Scientist: The target is an archaeal Mut7-C RNAse domain-containing protein.

Target sequence: MSGGEKVLLVDAMLGKLTRFLRILGYNTLYVRDESDNEILDKLAKTPDAILITGDKDLFITACKRGFNACYIDSNMEIAMQLRKLREMGIIEIKFNAERTRCPICNEKLVLKAIEGSKILWVCRKCNKEYWIGKHWKNINKTLQVAKNE

Starting minibinder: MLEEFIRDVIREMLRAAETGERREVRFEDFVLRVYYEDGYLGVILRFKGNRLFMIYFREYLTEEQAEEIAEDIREIVEALRRRARR

Predicted starting complex, target first:
Amino acid sequence: MSGGEKVLLVDAMLGKLTRFLRILGYNTLYVRDESDNEILDKLAKTPDAILITGDKDLFITACKRGFNACYIDSNMEIAMQLRKLREMGIIEIKFNAERTRCPICNEKLVLKAIEGSKILWVCRKCNKEYWIGKHWKNINKTLQVAKNE
Amino acid sequence: MLEEFIRDVIREMLRAAETGERREVRFEDFVLRVYYEDGYLGVILRFKGNRLFMIYFREYLTEEQAEEIAEDIREIVEALRRRARR
Repeated sequence: MSGGEKVLLVDAMLGKLTRFLRILGYNTLYVRDESDNEILDKLAKTPDAILITGDKDLFITACKRGFNACYIDSNMEIAMQLRKLREMGIIEIKFNAERTRCPICNEKLVLKAIEGSKILWVCRKCNKEYWIGKHWKNINKTLQVAKNE
Repeated sequence: MLEEFIRDVIREMLRAAETGERREVRFEDFVLRVYYEDGYLGVILRFKGNRLFMIYFREYLTEEQAEEIAEDIREIVEALRRRARR
């Protein structure tokens, strides 16, 4: 299954990574207030999911149960986390305006018509709007650092 | 044998940290690949259709650190071997 079709399950220690993965178009489930057993149950119910966690004990447990998993040090800078996930073949760092997802709720964003020099996206689930501005430029800068090198 | 594999894993992690070259260790249906770059140790463990990824930040990889990581790998390998024998 291609990178845009796989499910990434990311634990609470990696909230910033979750937002970036969604922006890159990945179906990314963020498990914030769940016990380890609840997380493992979700993995069992989601074929082809990859757990991405900064919790070594959870990682080992998931591996011992035969799940796909990635341990990553949560103290790493976000650009380096993204770069290493790409190097491992878990993701590609390629922004696609037509596939990007809401960083808050994971729903696919709807690309609206360009208004002036501005691209606009809307999340139909939470009704938030996103556009090219200072925040987006900072995100893109991070993605370029992760992609290059 | 498992003990020999774990010793090989430790050795190859330390060699990867020293040389920057990618290393590979095989044991039964397990394939372990190791690389180290700019303080980041990457380990990919493959077994049948599963791939497991470990990414550590270790500015300098000591033997003690390699031994700790290898013990995590031992636990995973033992469990996966047991599951496959069923």

Colleague: Every structure and binding outcome here is a prediction, with no measurement behind it.

Scientist: The binder's Asn50 hydrogen-bonds to the target's Asn68 and Gly66 backbone. Does binding rise after Asn50Ser?

Colleague: No, it is predicted to fall. Serine only grazes those residues, perhaps too small to replace the bonds with useful contact. The starting design remains the baseline.

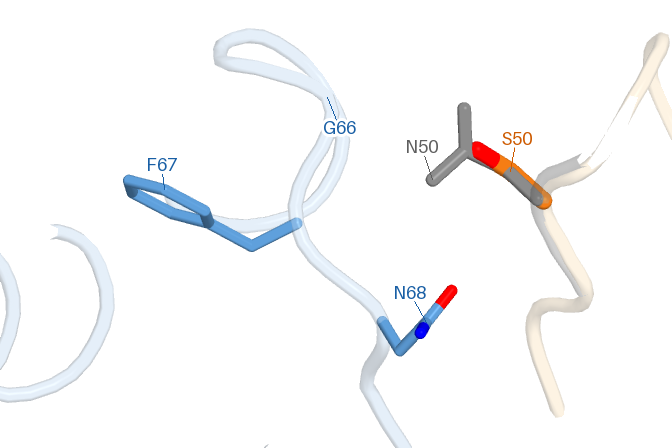
Asn50Ser near Gly66, Phe67 and Asn68, with the old side chain gray, the new one orange and target residues blue. These views use one predicted model apiece and draw its polar contacts as dashes; only those that persist from model to model count as bonds in the text.

Scientist: Glu75, in the binder's second helix, brushes the target's Ile60 and Lys64. Is binding gained or reduced with Glu75Pro?

Colleague: Neither; predicted binding is about unchanged, so the baseline stays. Proline is similarly peripheral, suggesting little depends on this side chain.

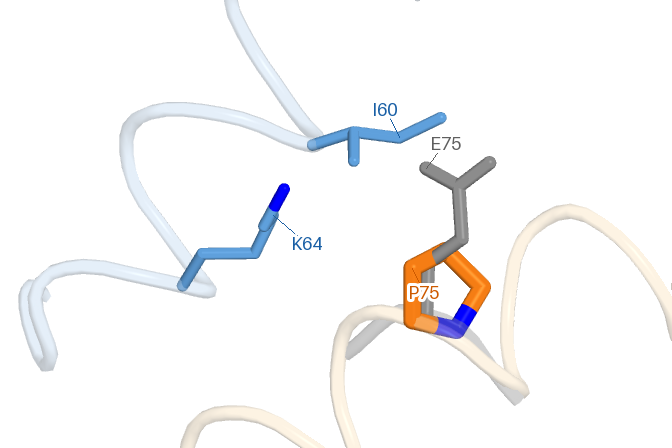
Glu75Pro beside the target's Ile60 and Lys64.

Scientist: The binder's Phe53, in its fourth strand, pairs backbones with the target's Ala69 and Tyr71 and rests against Cys70, Met88 and Ile90. Its helical Ile76 meets the target's Cys63. Do Phe53Met and Ile76Gln make a better binder?

Colleague: No, a far worse one in the prediction, with no reliable bound arrangement. Losing an aromatic ring or adding polarity at a hydrophobic contact could each be responsible.

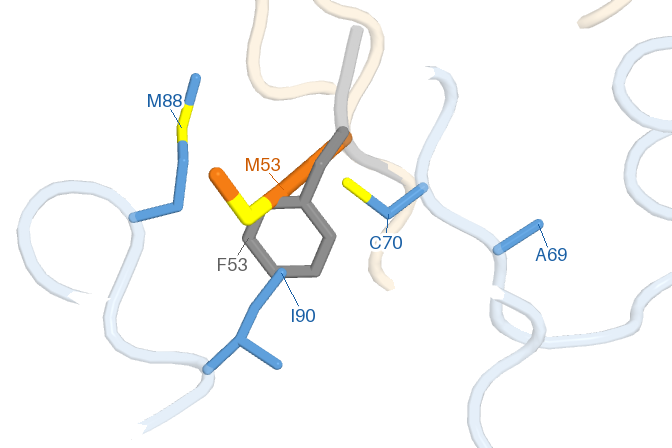
Phe53Met laid onto the baseline's pose, near the target's Ala69, Cys70, Met88 and Ile90.

Scientist: The binder's Arg51 makes a backbone hydrogen bond with the target's Asn68. Does Arg51Lys leave the target bound more firmly?

Colleague: No, less firmly, as modelled. Lysine bonds to the target's Gly66 backbone instead. The charge is preserved, so the shifted bonding may matter more than the side chain itself.

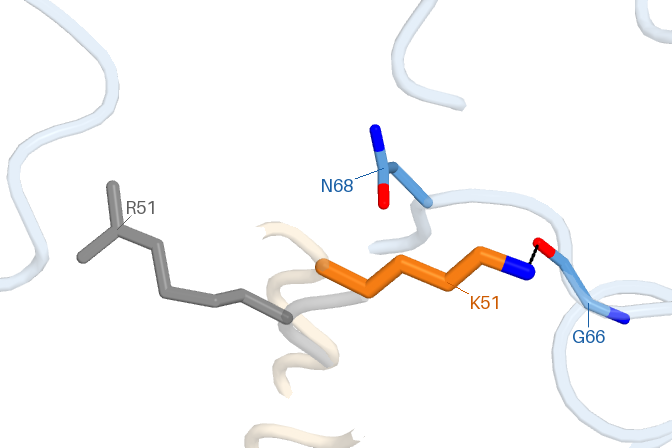
Arg51Lys with the target's Gly66 and Asn68.

Scientist: The binder's Val43 skims the target's Met88, and its Ala79 lies against the target's Lys64. How do Val43Phe and Ala79Pro alter the interaction?

Colleague: The predicted interaction is greatly diminished, although both positions keep those contacts. Proline may distort the helix, or phenylalanine may crowd the binder's fold; the pair leaves that open.

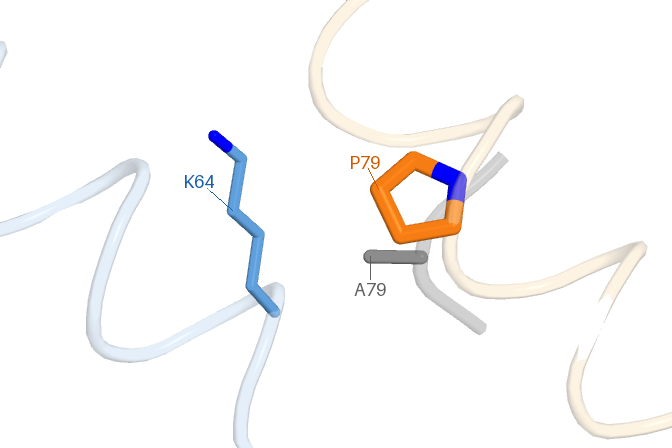
Ala79Pro beside the target's Lys64.

Scientist: Back to the binder's Ile76, against the target's Cys63. Does binding rise after Ile76Trp?

Colleague: No, it falls sharply in the prediction, and no dependable complex emerges. Tryptophan is probably too bulky where the binder's helix meets the target's.

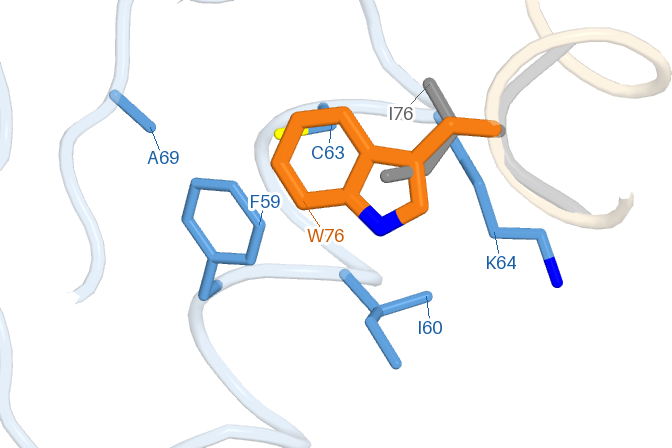
Ile76Trp laid onto the baseline's pose, among the target's Phe59, Ile60, Cys63, Lys64 and Ala69.

Scientist: The binder's Phe53 sits against the target's Cys70, Met88 and Ile90. Is binding gained or reduced with Phe53Leu?

Colleague: Predicted binding is reduced. Leucine preserves the strand pairing but misses Ile90, and the binder's Ile55 loses the target's Met76 and Met88. The ring seems to fill this hydrophobic patch better.

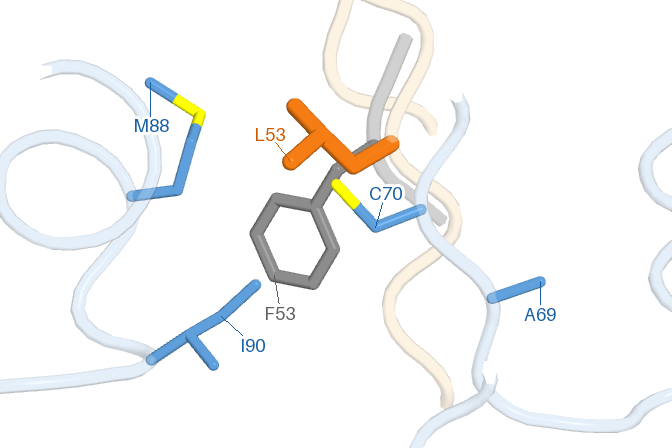
Phe53Leu with the target's Ala69, Cys70, Met88 and Ile90.

Scientist: The binder's Glu75 is only just in reach of the target's Ile60 and Lys64. Does Glu75Trp make a better binder?

Colleague: No, a much worse one, as computed. Tryptophan leans on Lys64, while the binder loses Asp72's packing with the target's Lys56 and Asn50's bond to Asn68. Its bulk may unsettle the helix's fit.

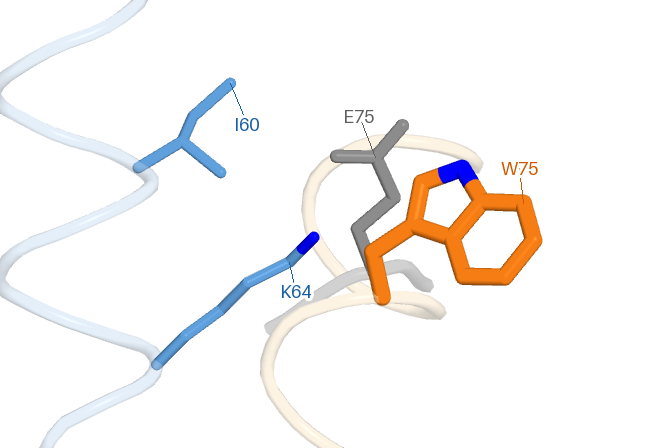
Glu75Trp beside the target's Ile60 and Lys64.

Scientist: Tyr40, in the binder's third strand, covers the target's Met76, Met80 and Lys84. Is the target held more firmly with Tyr40Val?

Colleague: Yes, more firmly in the prediction, and this becomes the baseline. Valine keeps those contacts, while the binder's Phe57 gains packing with the target's Asp73 and Met76 and a backbone hydrogen bond to Asp73. The smaller residue may let the neighboring strand settle closer.

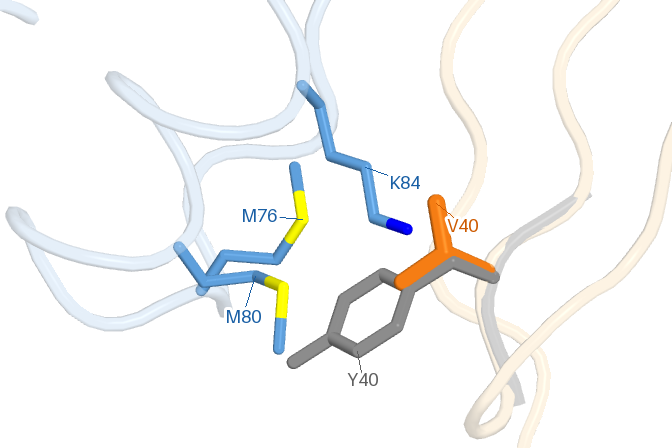
Tyr40Val against the target's Met76, Met80 and Lys84.

Scientist: On that strand, the binder's Ile44 touches the target's Met88. How does Ile44Asp alter the interaction?

Colleague: The modelled interaction is severely diminished, with no trustworthy placement of the binder. Burying a carboxylate against methionine is probably costly, and aspartate also suits strands poorly.

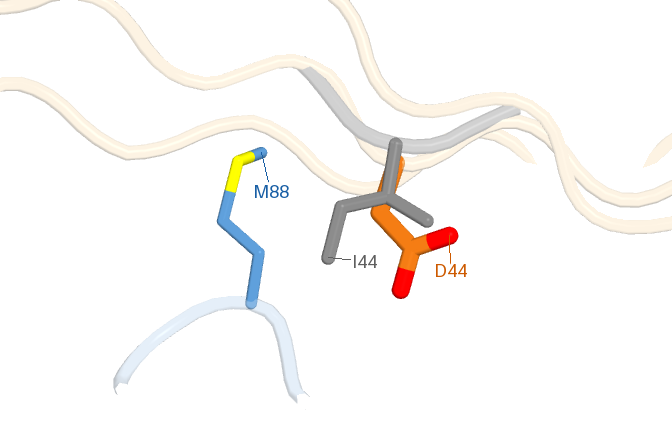
Ile44Asp laid onto the baseline's pose, near the target's Met88.

Scientist: The binder's Phe57 now contacts the target's Asp73 and Met76. Does binding rise after Phe57Asp?

Colleague: Yes, it is predicted to rise, making this the baseline. Aspartate keeps the backbone bond and packing with Asp73 but loses Met76, while the binder's Phe53 reaches the target's Ile50. These contacts don't readily explain the gain, especially with like charges adjacent.

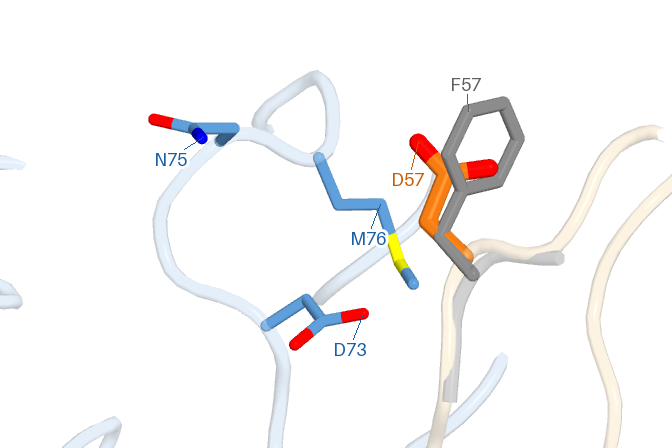
Phe57Asp near the target's Asp73, Asn75 and Met76.

Scientist: In this baseline, the binder's Glu75 lies against the target's Ile60 and Lys64, forming a salt bridge with the lysine. Is binding gained or reduced with Glu75Asp?

Colleague: Neither; it is computed to stay about level, and we keep glutamate. Aspartate retains the salt bridge and gives up Ile60, apparently a dispensable contact here.

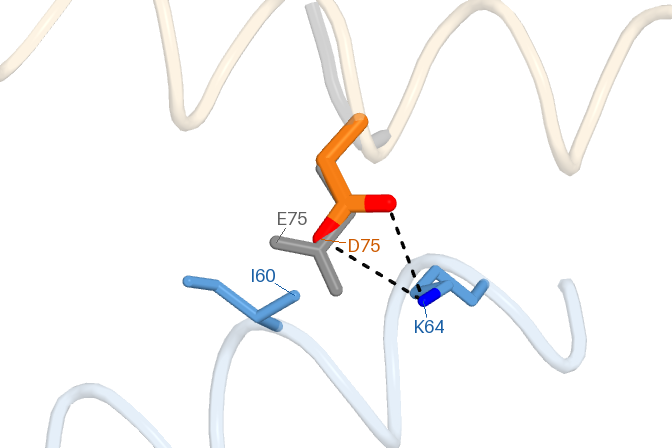
Glu75Asp with the target's Ile60 and Lys64.

Scientist: The binder's Asn50 bonds to the target's Gly66 backbone, while its loop residue Tyr60 has no lasting target contact. Do Asn50Val and Tyr60Lys make a better binder?

Colleague: Yes, the prediction says they do, and both join the baseline. Valine rests on Gly66, and Lys60 stays clear of the target. Elsewhere, the binder's Asp38 gains salt bridges with the target's Arg83 and Lys84, and its Glu37 a backbone hydrogen bond with Lys84. Those may help, but neither mutation can be credited alone.

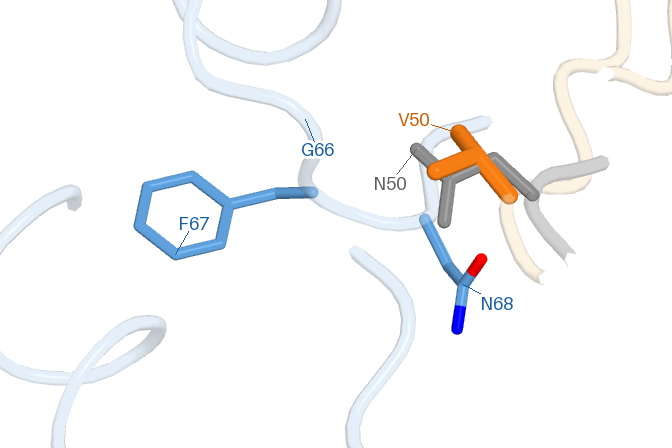
Asn50Val beside the target's Gly66, Phe67 and Asn68.

Scientist: The binder's helical Leu80 lightly touches the target's Cys63, Lys64 and Gly66. Is the target held more firmly with Leu80Lys?

Colleague: No, far less firmly, as modelled. Lysine hydrogen-bonds to the Cys63 backbone, but the binder loses Val50's packing and the bonds from Glu37 and Asp38 to the target's Lys84. Leucine may support the binder's core, where a charge fits badly.

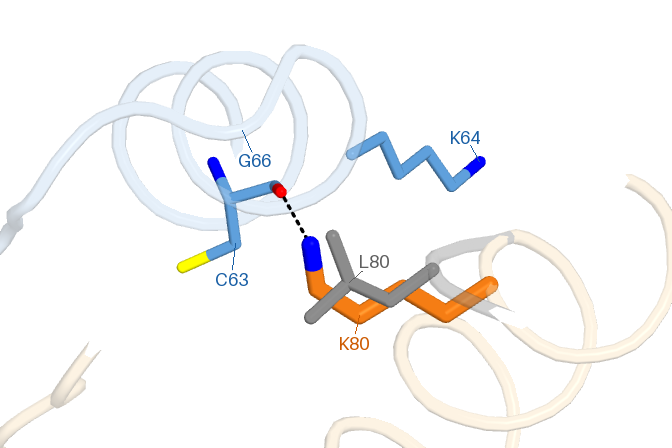
Leu80Lys near the target's Cys63, Lys64 and Gly66.

Scientist: The binder's Asp29 is in a loop without steady target contact, and its Leu52 meets the target's Cys63 and Ala69. How do Asp29Glu and Leu52Ala alter the interaction?

Colleague: They leave the predicted interaction essentially unaltered, and neither is kept. Glu29 stays away. The binder's Ala52 and Ile76 now touch the target's Phe59, possibly compensating for leucine.

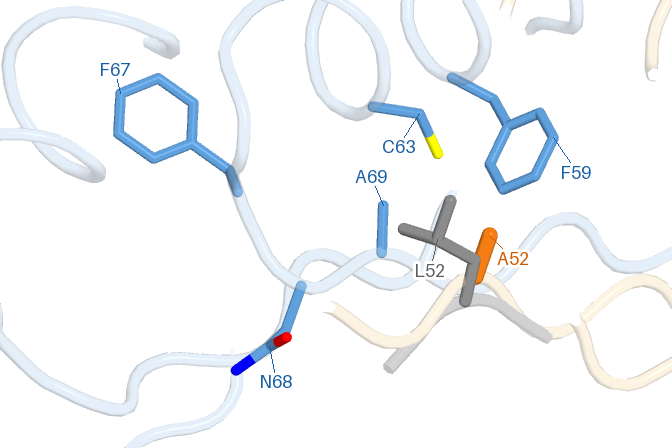
Leu52Ala among the target's Phe59, Cys63, Phe67, Asn68 and Ala69.

Scientist: The binder's Val40 touches the target's Met76, Met80 and Lys84. Its Asp72 meets the target's Ile60 and forms a salt bridge with Lys56. Does binding rise after Val40Lys and Asp72Trp?

Colleague: No, predicted binding falls. Lys40 keeps valine's contacts, and Trp72 spreads over the target's Lys56, Phe59, Ile60 and Tyr71 without the salt bridge. That loss, or a new positive charge near Lys84, could outweigh the extra packing.

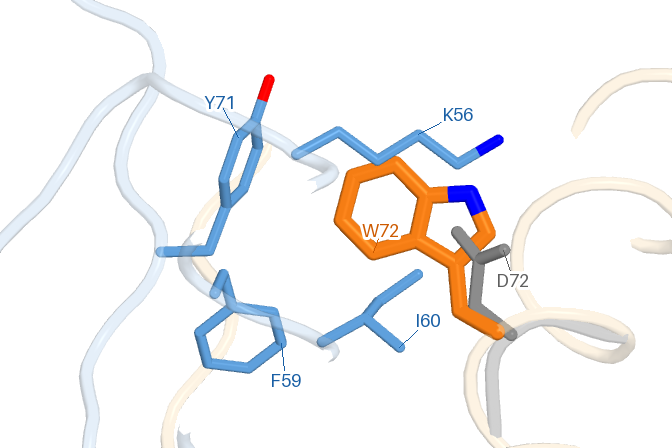
Asp72Trp with the target's Lys56, Phe59, Ile60 and Tyr71.

Scientist: The binder's Arg51 now bonds through its backbone to the target's Asn68 and Ala69. Is binding gained or reduced with Arg51Lys on this baseline?

Colleague: Neither; the prediction hardly moves, and arginine stays. This time lysine preserves both bonds, suggesting that the mutation's effect depends on whether the backbone holds its place.

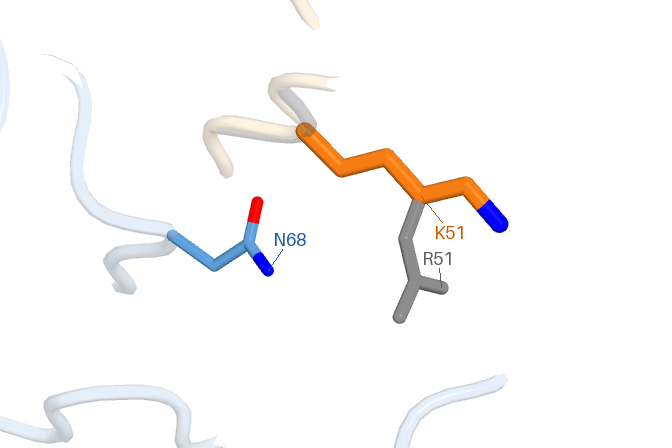
Arg51Lys beside the target's Asn68.

Scientist: Take the binder's Leu52 again, against the target's Cys63 and Ala69. Does Leu52Ala alone make a better binder?

Colleague: No, its predicted binding is much the same, so leucine stays. The binder's Ala52 and Ile76 again pick up the target's Phe59, while its Phe53 loses Ile50. The packing seems able to rearrange around a smaller residue.

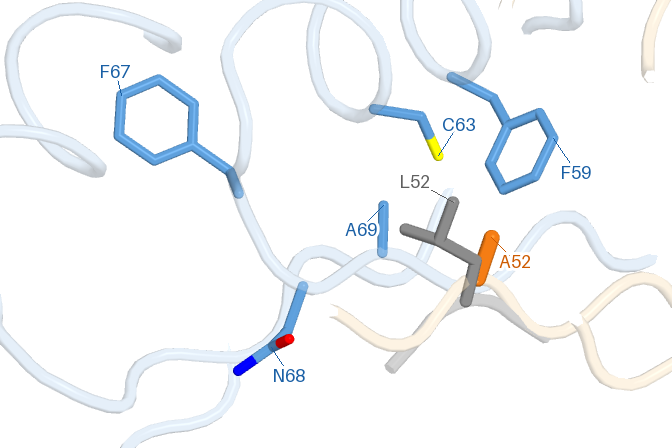
Leu52Ala near the target's Phe59, Cys63, Phe67, Asn68 and Ala69.

Scientist: The binder's Arg51 and Leu52 together contact the target's Cys63, Asn68 and Ala69. Is the target held more firmly with both Arg51Lys and Leu52Ala?

Colleague: No, about as firmly in the prediction, so the baseline stands. The backbone bonds persist and packing shifts to the target's Phe59, which probably explains the tolerance.

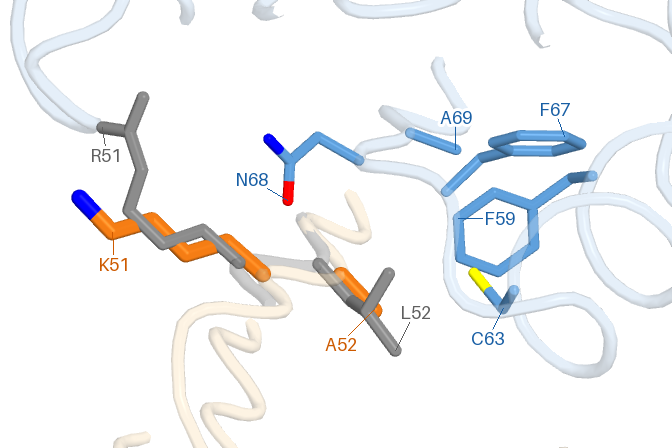
Arg51Lys and Leu52Ala near the target's Phe59, Cys63, Phe67, Asn68 and Ala69.

Scientist: Which design comes out best overall?

Colleague: The one carrying Tyr40Val, Asn50Val, Phe57Asp and Tyr60Lys. Its modelled interface is confident, and it is predicted to bind far better than the start.

Final sequence: MLEEFIRDVIREMLRAAETGERREVRFEDFVLRVYYEDGVLGVILRFKGVRLFMIYDREKLTEEQAEEIAEDIREIVEALRRRARR

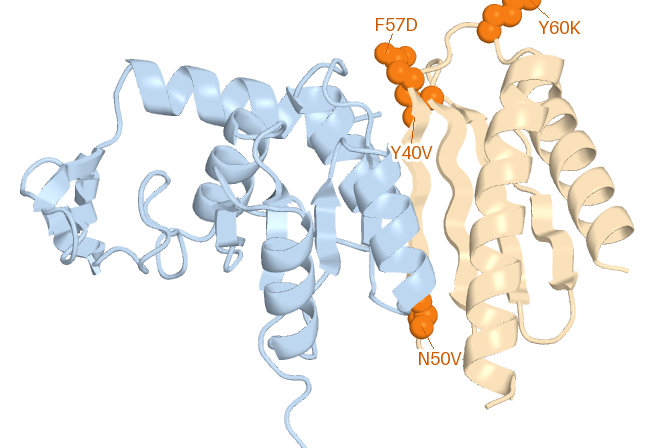
The final complex, with the target pale blue, the binder pale orange and side chains that differ from the start as orange spheres.

Scientist: What does this target want from a binder?

Colleague: The predictions favor a strand, binder positions 51 to 57, whose backbone bonds along the target from Asn68 to Asp73. Hydrophobic side chains flank it: the binder's Phe53, Ile55 and Ile44 gather around the target's Met88, and its Ile76 fits against Cys63. Compact valine is preferred to tyrosine at binder position 40, and aspartate to phenylalanine at 57. Val50 and Lys60 are favored as a pair.

At the edges, the best design sets acidic residues against basic ones: the binder's Asp38 with the target's Arg83 and Lys84, Asp72 with Lys56, and Glu75 with Lys64. On that design, binder positions 51 and 52 tolerate lysine and alanine, respectively.

The predictions argue against serine at binder position 50, a smaller side chain at 53, tryptophan at 75 or 76, and charge at 44 or 80. Added contact alone is a poor guide; they favor side chains that preserve the strand pairing and the packing around it.